# Designing a minibinder for a rubrerythrin-domain protein

The target is a rubrerythrin diiron-binding domain-containing protein from unclassified Chlamydiota, or possibly one domain of it. Its binding site is a long, mostly helical surface where leucines, methionines and aromatic residues lie among charged side chains.

Target sequence: MISKEDAKNYLKKMLQIEIGMYNGYKDLDLKVKDPEFKTIFQKLMKDETEHAELVRKLMDLLDKSVK

Starting binder, 84 residues: SSEEEKELLKEMLVKLVRVIRSFEDERPKIPELLAKLPDDVEDFDFEAFASNFFGGGGDGDDFADFFDPEVFEDVIDYFFEEVL

All structures and binding effects here are computed, and none has been checked by experiment. Mutations always refer to the binder. Each variant is made from, and compared with, the baseline, meaning the best design so far.

## Loop contacts and helix 3

What does Asp43Gly do in the loop after helix 1?

Result: Predicted binding is essentially unchanged, and the baseline stays. The hydrogen bond to target Lys31 comes from the binder's backbone, so glycine keeps it, which probably explains why the side chain is dispensable.

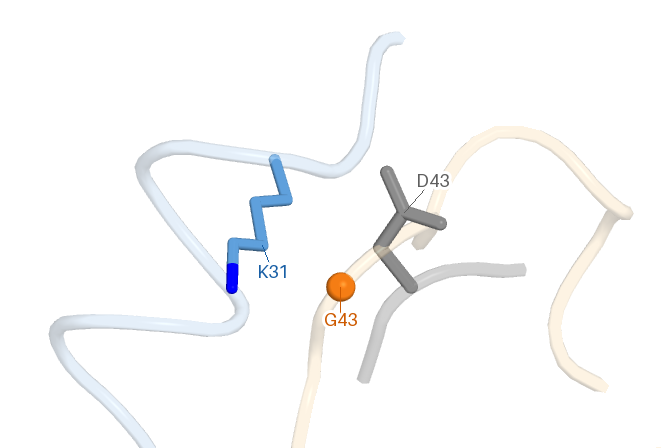
Asp43Gly beside target Lys31, with the old side chain gray, the new one orange and target residues blue. Each close-up shows one of several predicted models, with close polar atoms joined by dashes; the text counts only contacts that most of the models share.

How does Ser22Ala/Leu34Ile/Tyr78Trp, spanning helices 1 and 3, fare?

Result: It ranks lower and cannot be placed reliably on the target. In the baseline, binder Ser22 grazes target His51, binder Leu34 meets target Leu28, and binder Tyr78 nestles among target Ile2, Ser3, Lys4, Ala7 and Leu62. Tryptophan may be too bulky there, although its effect is not isolated.

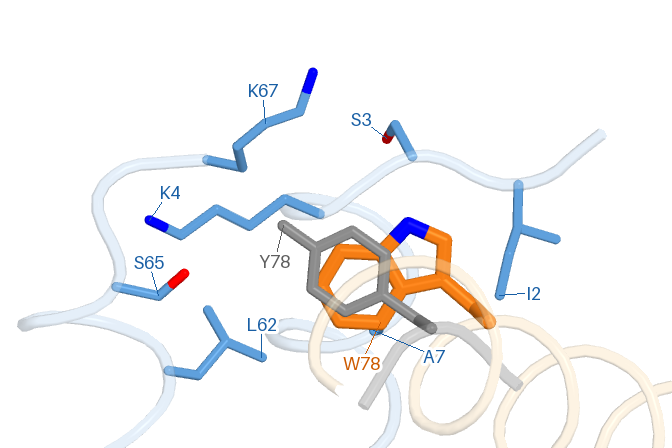
Tyr78Trp with target Ile2, Ser3, Lys4, Ala7 and Leu62.

What follows from Val83Phe, at the end of helix 3?

Result: Predicted binding is greatly improved, making this the new baseline. Valine only brushes target Ser65, whereas phenylalanine lies against target Leu61, Leu62 and Ser65. The larger ring plausibly buries hydrophobic surface beyond valine's reach.

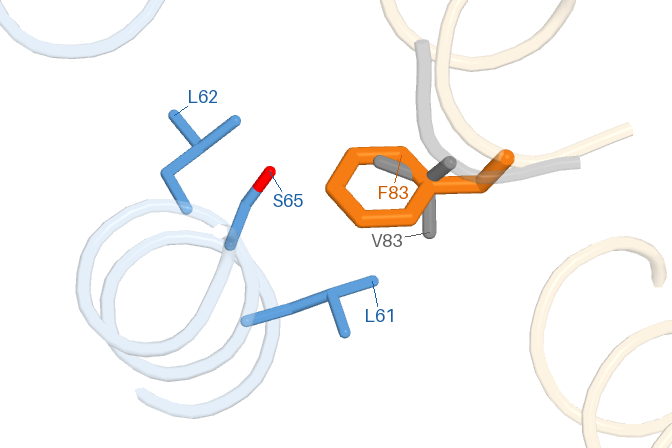
Val83Phe with target Leu61, Leu62 and Ser65.

Where does Phe53Met/Phe66Val/Glu81Asp rank, with mutations in helix 2, the following loop and helix 3?

Result: It ranks higher, and all three mutations carry forward. Methionine keeps the contact with target Met21. Valine preserves the backbone hydrogen bond to target Tyr10 and the surrounding packing, adding target Lys13, while aspartate gives up a marginal contact with target Met1. Binder Asn52 and Phe67 newly engage target Ile17, so the region may settle more snugly, though no single mutation can take the credit.

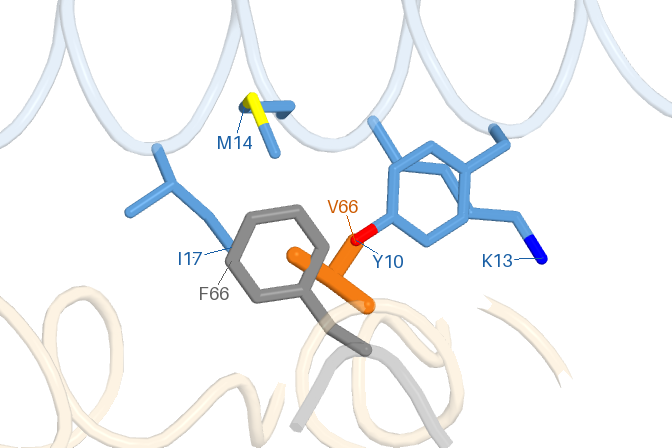
Phe66Val with target Tyr10, Lys13, Met14 and Ile17.

What is the effect of Val71Thr/Glu82Val/Phe83Tyr, all in helix 3?

Result: The set is predicted to be tolerated, without displacing the baseline. Threonine, similar in shape to valine, still meets target Tyr10. Binder position 82 trades a salt bridge with target Lys67 for packing against target Met1. Tyrosine stays on target Leu61, suggesting that either ring can serve.

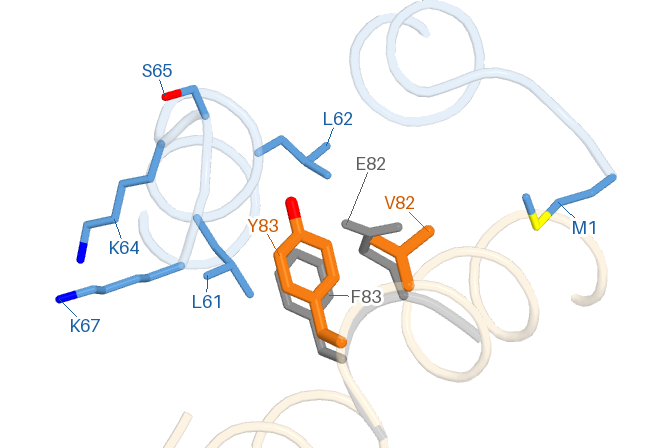
Phe83Tyr and Glu82Val with target Met1, Leu61, Leu62, Ser65 and Lys67.

How does Phe44Leu, in the loop after helix 1, compare?

Result: Predicted binding is reduced, so phenylalanine stays. Its ring spans target Gly24, Asp27 and Leu28, of which leucine reaches only Leu28. A glycine leaves a hollow on a helix surface, which a broad ring probably covers better.

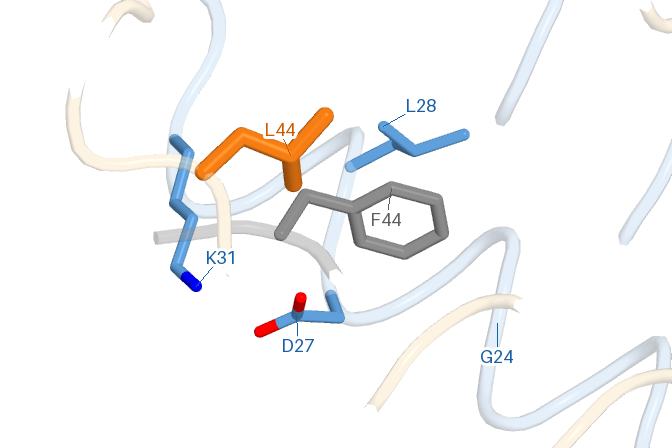
Phe44Leu with target Gly24, Asp27, Leu28 and Lys31.

## Helix 1 and its neighbors

What happens with Met12Val/Asp40Gln/Asn52Ser, in helix 1, the next loop and helix 2?

Result: The variant ranks far lower and is dropped. Binder Met12 stretches across target Leu54, Lys57 and Leu58, but valine retains only Leu58. Serine loses asparagine's hydrogen bond to the backbone of target Ile17, while binder position 40 remains peripheral. Shorter reach at binder positions 12 and 52 is a likely cause.

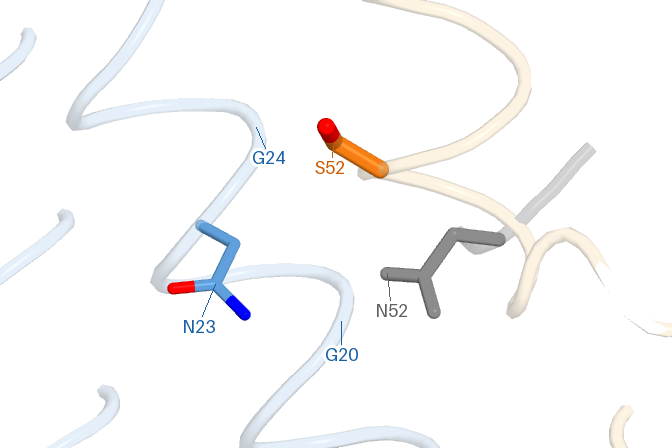
Asn52Ser near target Gly20, Asn23 and Gly24, with the old binder laid onto the new pose.

What does Leu16Asn do within helix 1?

Result: It is predicted to be severely damaging, leaving no dependable model of the complex. Binder Leu16, which is retained, sits against target Met14, Leu54 and Leu58. An amide would presumably shed water there without finding hydrogen-bond partners in return.

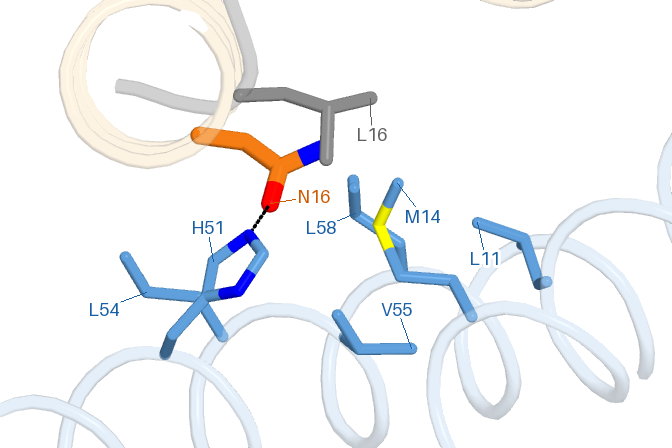
Leu16Asn with target Leu11, Met14, Leu54 and Leu58.

How does Val19Ala/Phe23Ile, farther along that helix, fare?

Result: The pair is predicted to be advantageous and joins the baseline. Alanine still touches target His51, and isoleucine still meets target Glu18 and Met21. Binder Leu16, Ile20 and Glu26 gain contacts with target Leu11, Tyr10 and Met21, respectively, although some packing elsewhere is lost. Together, the smaller side chains may let the helix seat more closely.

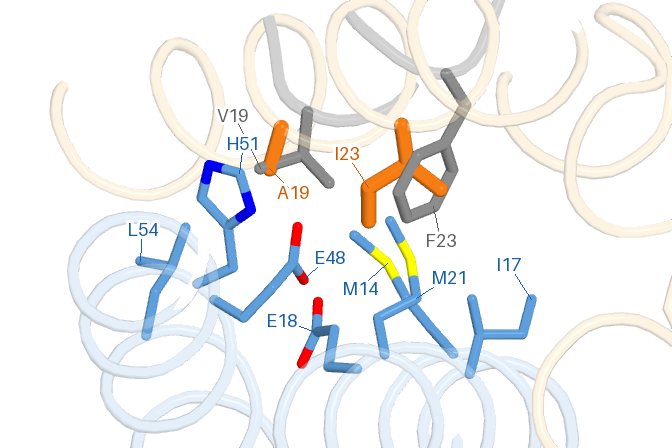
Phe23Ile and Val19Ala with target Glu18, Met21 and His51.

What comes of Leu13Gln/Leu33Met, also in helix 1?

Result: Predicted binding is sharply reduced, and the baseline holds. Glutamine loses a faint contact with target Leu58. Binder Leu33 bridges target Phe37 and Phe41, whereas methionine meets only the latter. Branched leucine may fit these rings better, but either mutation could contribute.

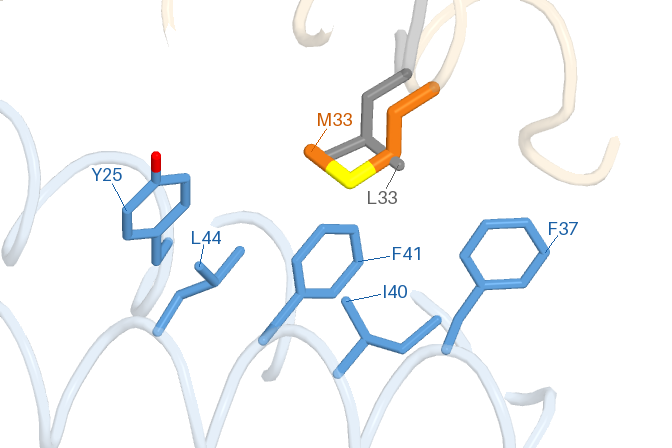
Leu33Met with target Phe37, Ile40 and Phe41.

Where does Ile30Val/Glu42Leu, in helix 1 and the adjoining loop, rank?

Result: It ranks lower and is set aside. Binder position 30 skims target Tyr25 either way, and leucine loses only glutamate's glancing contact with target Lys31. Packing shifts elsewhere, but the contacts offer no clear explanation.

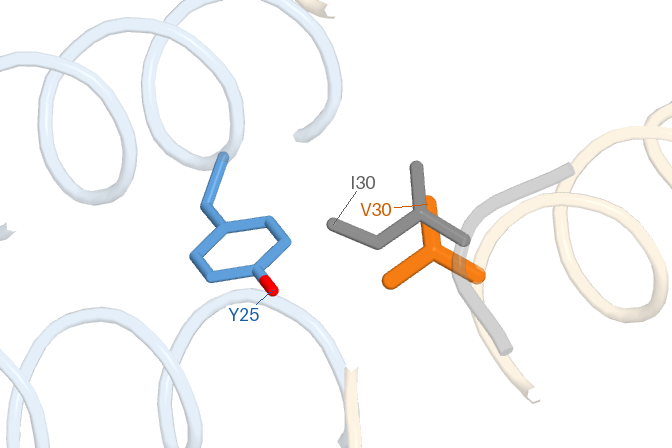
Ile30Val beside target Tyr25.

What does Ile20Val/Asp65Met/Phe72Leu do across helix 1, the second loop and helix 3?

Result: Predicted binding is about the same, so the baseline remains. Valine keeps target Met14 but loses target Tyr10, which leucine contacts just as phenylalanine does. Methionine replaces a salt bridge to target Lys13 with packing against that lysine and target Tyr10. Gains and losses may cancel.

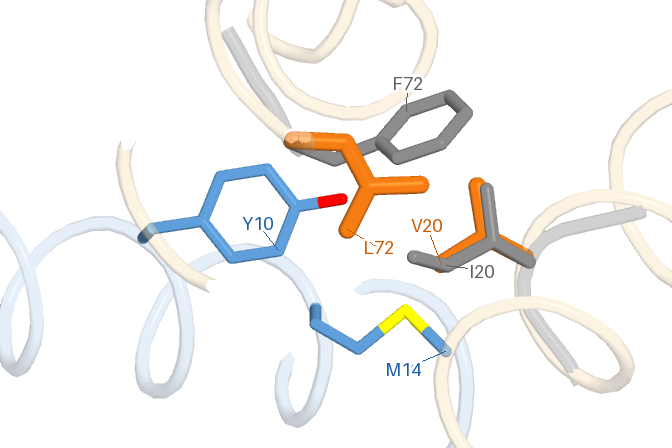
Ile20Val and Phe72Leu with target Tyr10 and Met14.

And Lys15Arg, in helix 1?

Result: It is predicted to be tolerated, with no gain to carry forward. Both side chains rest against target Leu54, probably through the hydrocarbon stem that carries each positive charge.

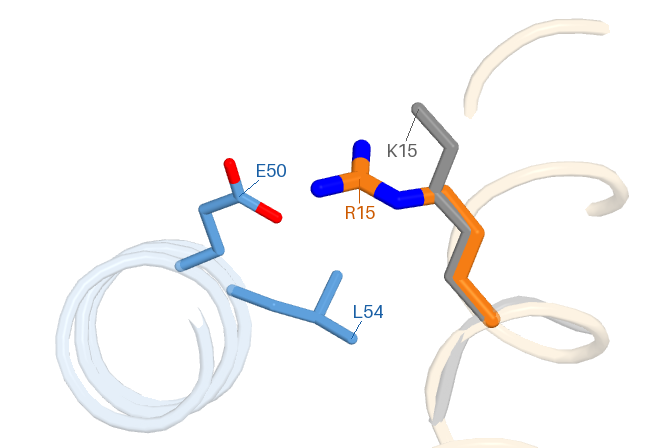
Lys15Arg with target Glu50 and Leu54.

## Across the three binder helices

How does Lys36Tyr/Phe49Tyr/Tyr78Leu, one mutation per helix, compare?

Result: It is predicted to destabilize the complex and is not kept. Binder Tyr36 only grazes target Phe37, where lysine packs steadily. Binder Tyr49 loses target Leu28, and binder Leu78 loses target Leu62. Each site gives up hydrophobic contact, so the cost may be shared.

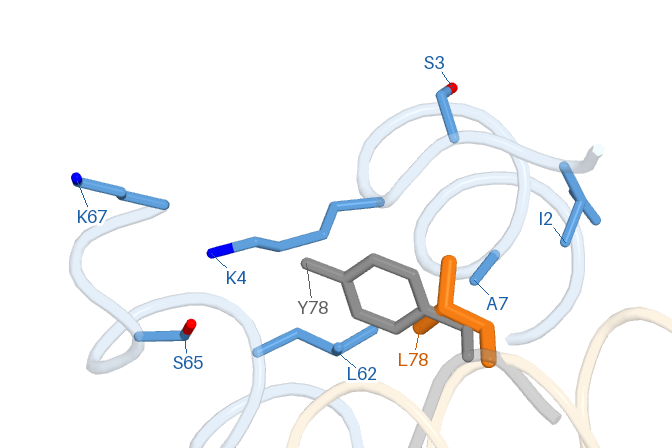
Tyr78Leu with target Ile2, Ser3, Lys4, Ala7 and Leu62.

What follows from Glu26His/Phe49Lys, in helices 1 and 2?

Result: The variant ranks far below the baseline. Binder Glu26 lies against target Met21 and hydrogen-bonds to target Tyr25, while histidine meets target Leu44 instead. Lysine exchanges the ring's packing on target Gly24 and Leu28 for a salt bridge to target Asp27. Apparently, that bridge and the removal of a negative charge near target Glu48 cannot offset the losses.

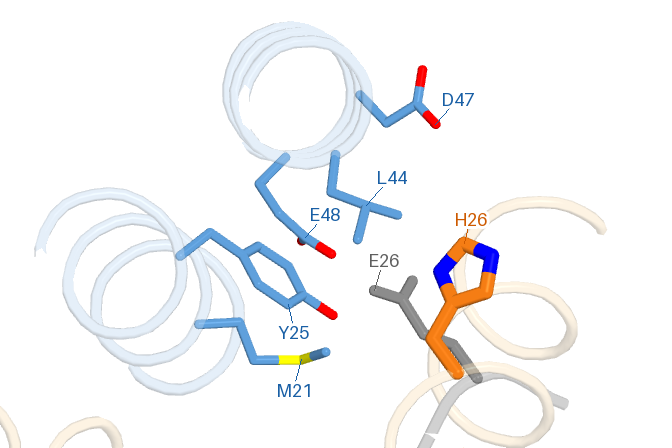
Glu26His with target Met21, Tyr25, Leu44 and Glu48.

What is the effect of Lys15Pro/Leu33Thr/Phe79Arg, in helices 1 and 3?

Result: Predicted binding is greatly reduced, and no trustworthy pose emerges. Proline may disrupt the helix beside target Leu54, and threonine offers less hydrophobic surface to target Phe37 and Phe41. Arginine brings charge where binder Phe79 sits among target Leu11, Leu58, Leu61 and Leu62. Any of these could be responsible, and none is kept.

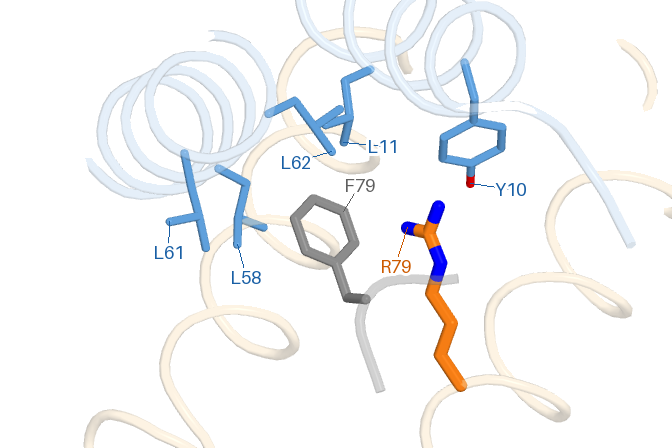
Phe79Arg near target Leu11, Leu58, Leu61 and Leu62, with the variant laid onto the earlier design's pose.

How does Leu9Met/Phe79Glu, in the same helices, fare?

Result: It is predicted to be highly damaging and is discarded, its placement on the target uncertain. In the baseline, binder Leu9 touches target Leu61. Methionine preserves that hydrophobic character, so a carboxylate facing the target's leucine cluster is the likelier, though unproven, cause.

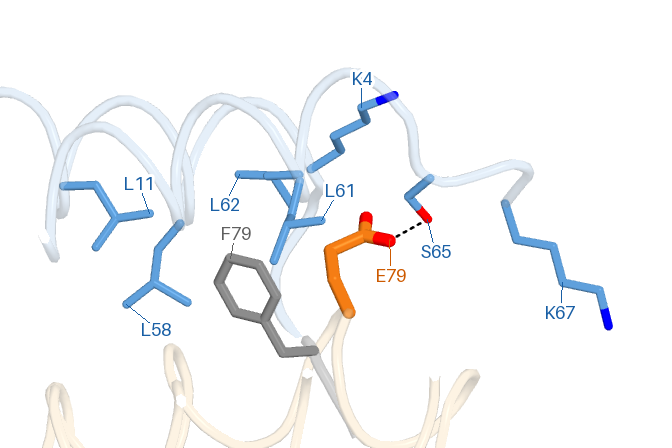
Phe79Glu with target Leu11, Leu58, Leu61 and Leu62.

## Helix 1, its loop and the binder's tip

What happens with Met12Gln/Leu33Ala/Phe44Val, in helix 1 and the following loop?

Result: It ranks much lower, leaving the baseline in place. Glutamine loses target Lys57 and Leu58, alanine loses target Phe41 and scarcely reaches target Phe37, and valine keeps only target Leu28. Thinner packing along the interface probably accounts for the drop.

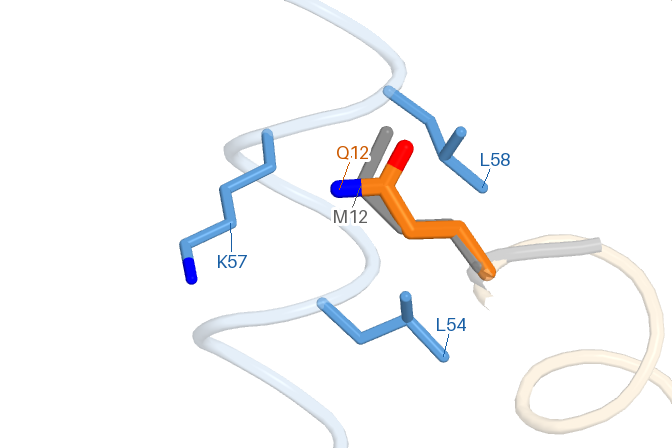
Met12Gln with target Leu54, Lys57 and Leu58.

Where does Leu37Ile/Phe44Tyr/Phe83Met, in that loop and helix 3, rank?

Result: It ranks lower and is not adopted. Isoleucine adds target Val32, tyrosine hydrogen-bonds to target Asp27, and methionine keeps target Leu61 and Ser65. These local contacts do not explain the decline, though binder Leu9 and Leu16 lose target Leu61 and Leu11, respectively.

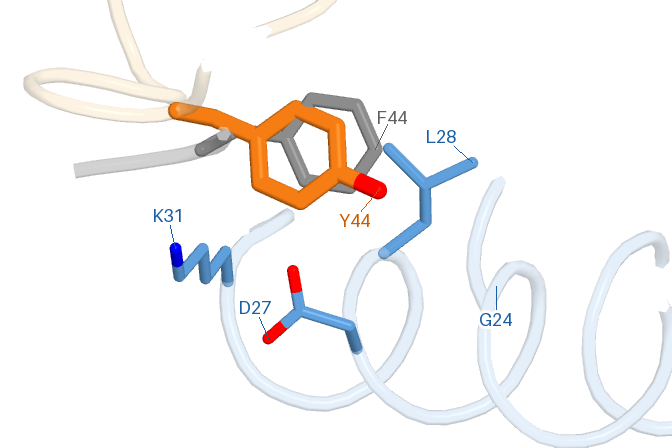
Phe44Tyr with target Gly24, Asp27, Leu28 and Lys31.

## The whole interface

The best design carries Val19Ala/Phe23Ile/Phe53Met/Phe66Val/Glu81Asp/Val83Phe. It ranks far above the starting binder, and its interface is modeled with confidence.

Final sequence: SSEEEKELLKEMLVKLVRAIRSIEDERPKIPELLAKLPDDVEDFDFEAFASNMFGGGGDGDDFADVFDPEVFEDVIDYFFDEFL

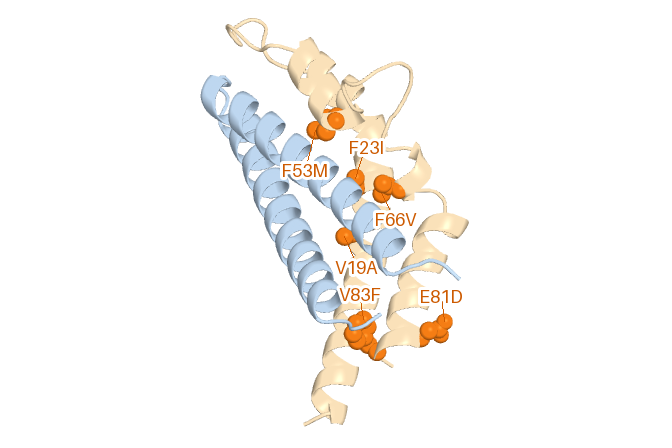
The final complex, with the target pale blue, the binder pale orange and side chains that differ from the start as orange spheres.

The predictions favor broad hydrophobic coverage with carefully sized side chains. Single mutations give the clearest evidence: binder Leu16 and Phe83 suit the target's leucine-rich patch, and binder Phe44 suits the surface around target Leu28. Combined mutations suggest also keeping binder Met12, Tyr78 and Phe79 around that patch, binder Leu33 against target Phe37 and Phe41, and binder Phe49 over target Gly24.

Smaller side chains are favored at binder positions 19 and 23 as a pair, and binder Met53, Val66 and Asp81 are favored as a group. Binder Glu26 appears worth keeping for its hydrogen bond to target Tyr25. Binder positions 43 and 66 hydrogen-bond through their backbones, while positions 20, 71 and 72 accept conservative replacements and position 15 accepts arginine.

The predictions disfavor variants that put polar or charged residues at binder positions 12, 16, 49 or 79, shorten the side chains at 12, 33 or 44, or place proline within helix 1. In these models, a new salt bridge or hydrogen bond is no dependable substitute for lost packing.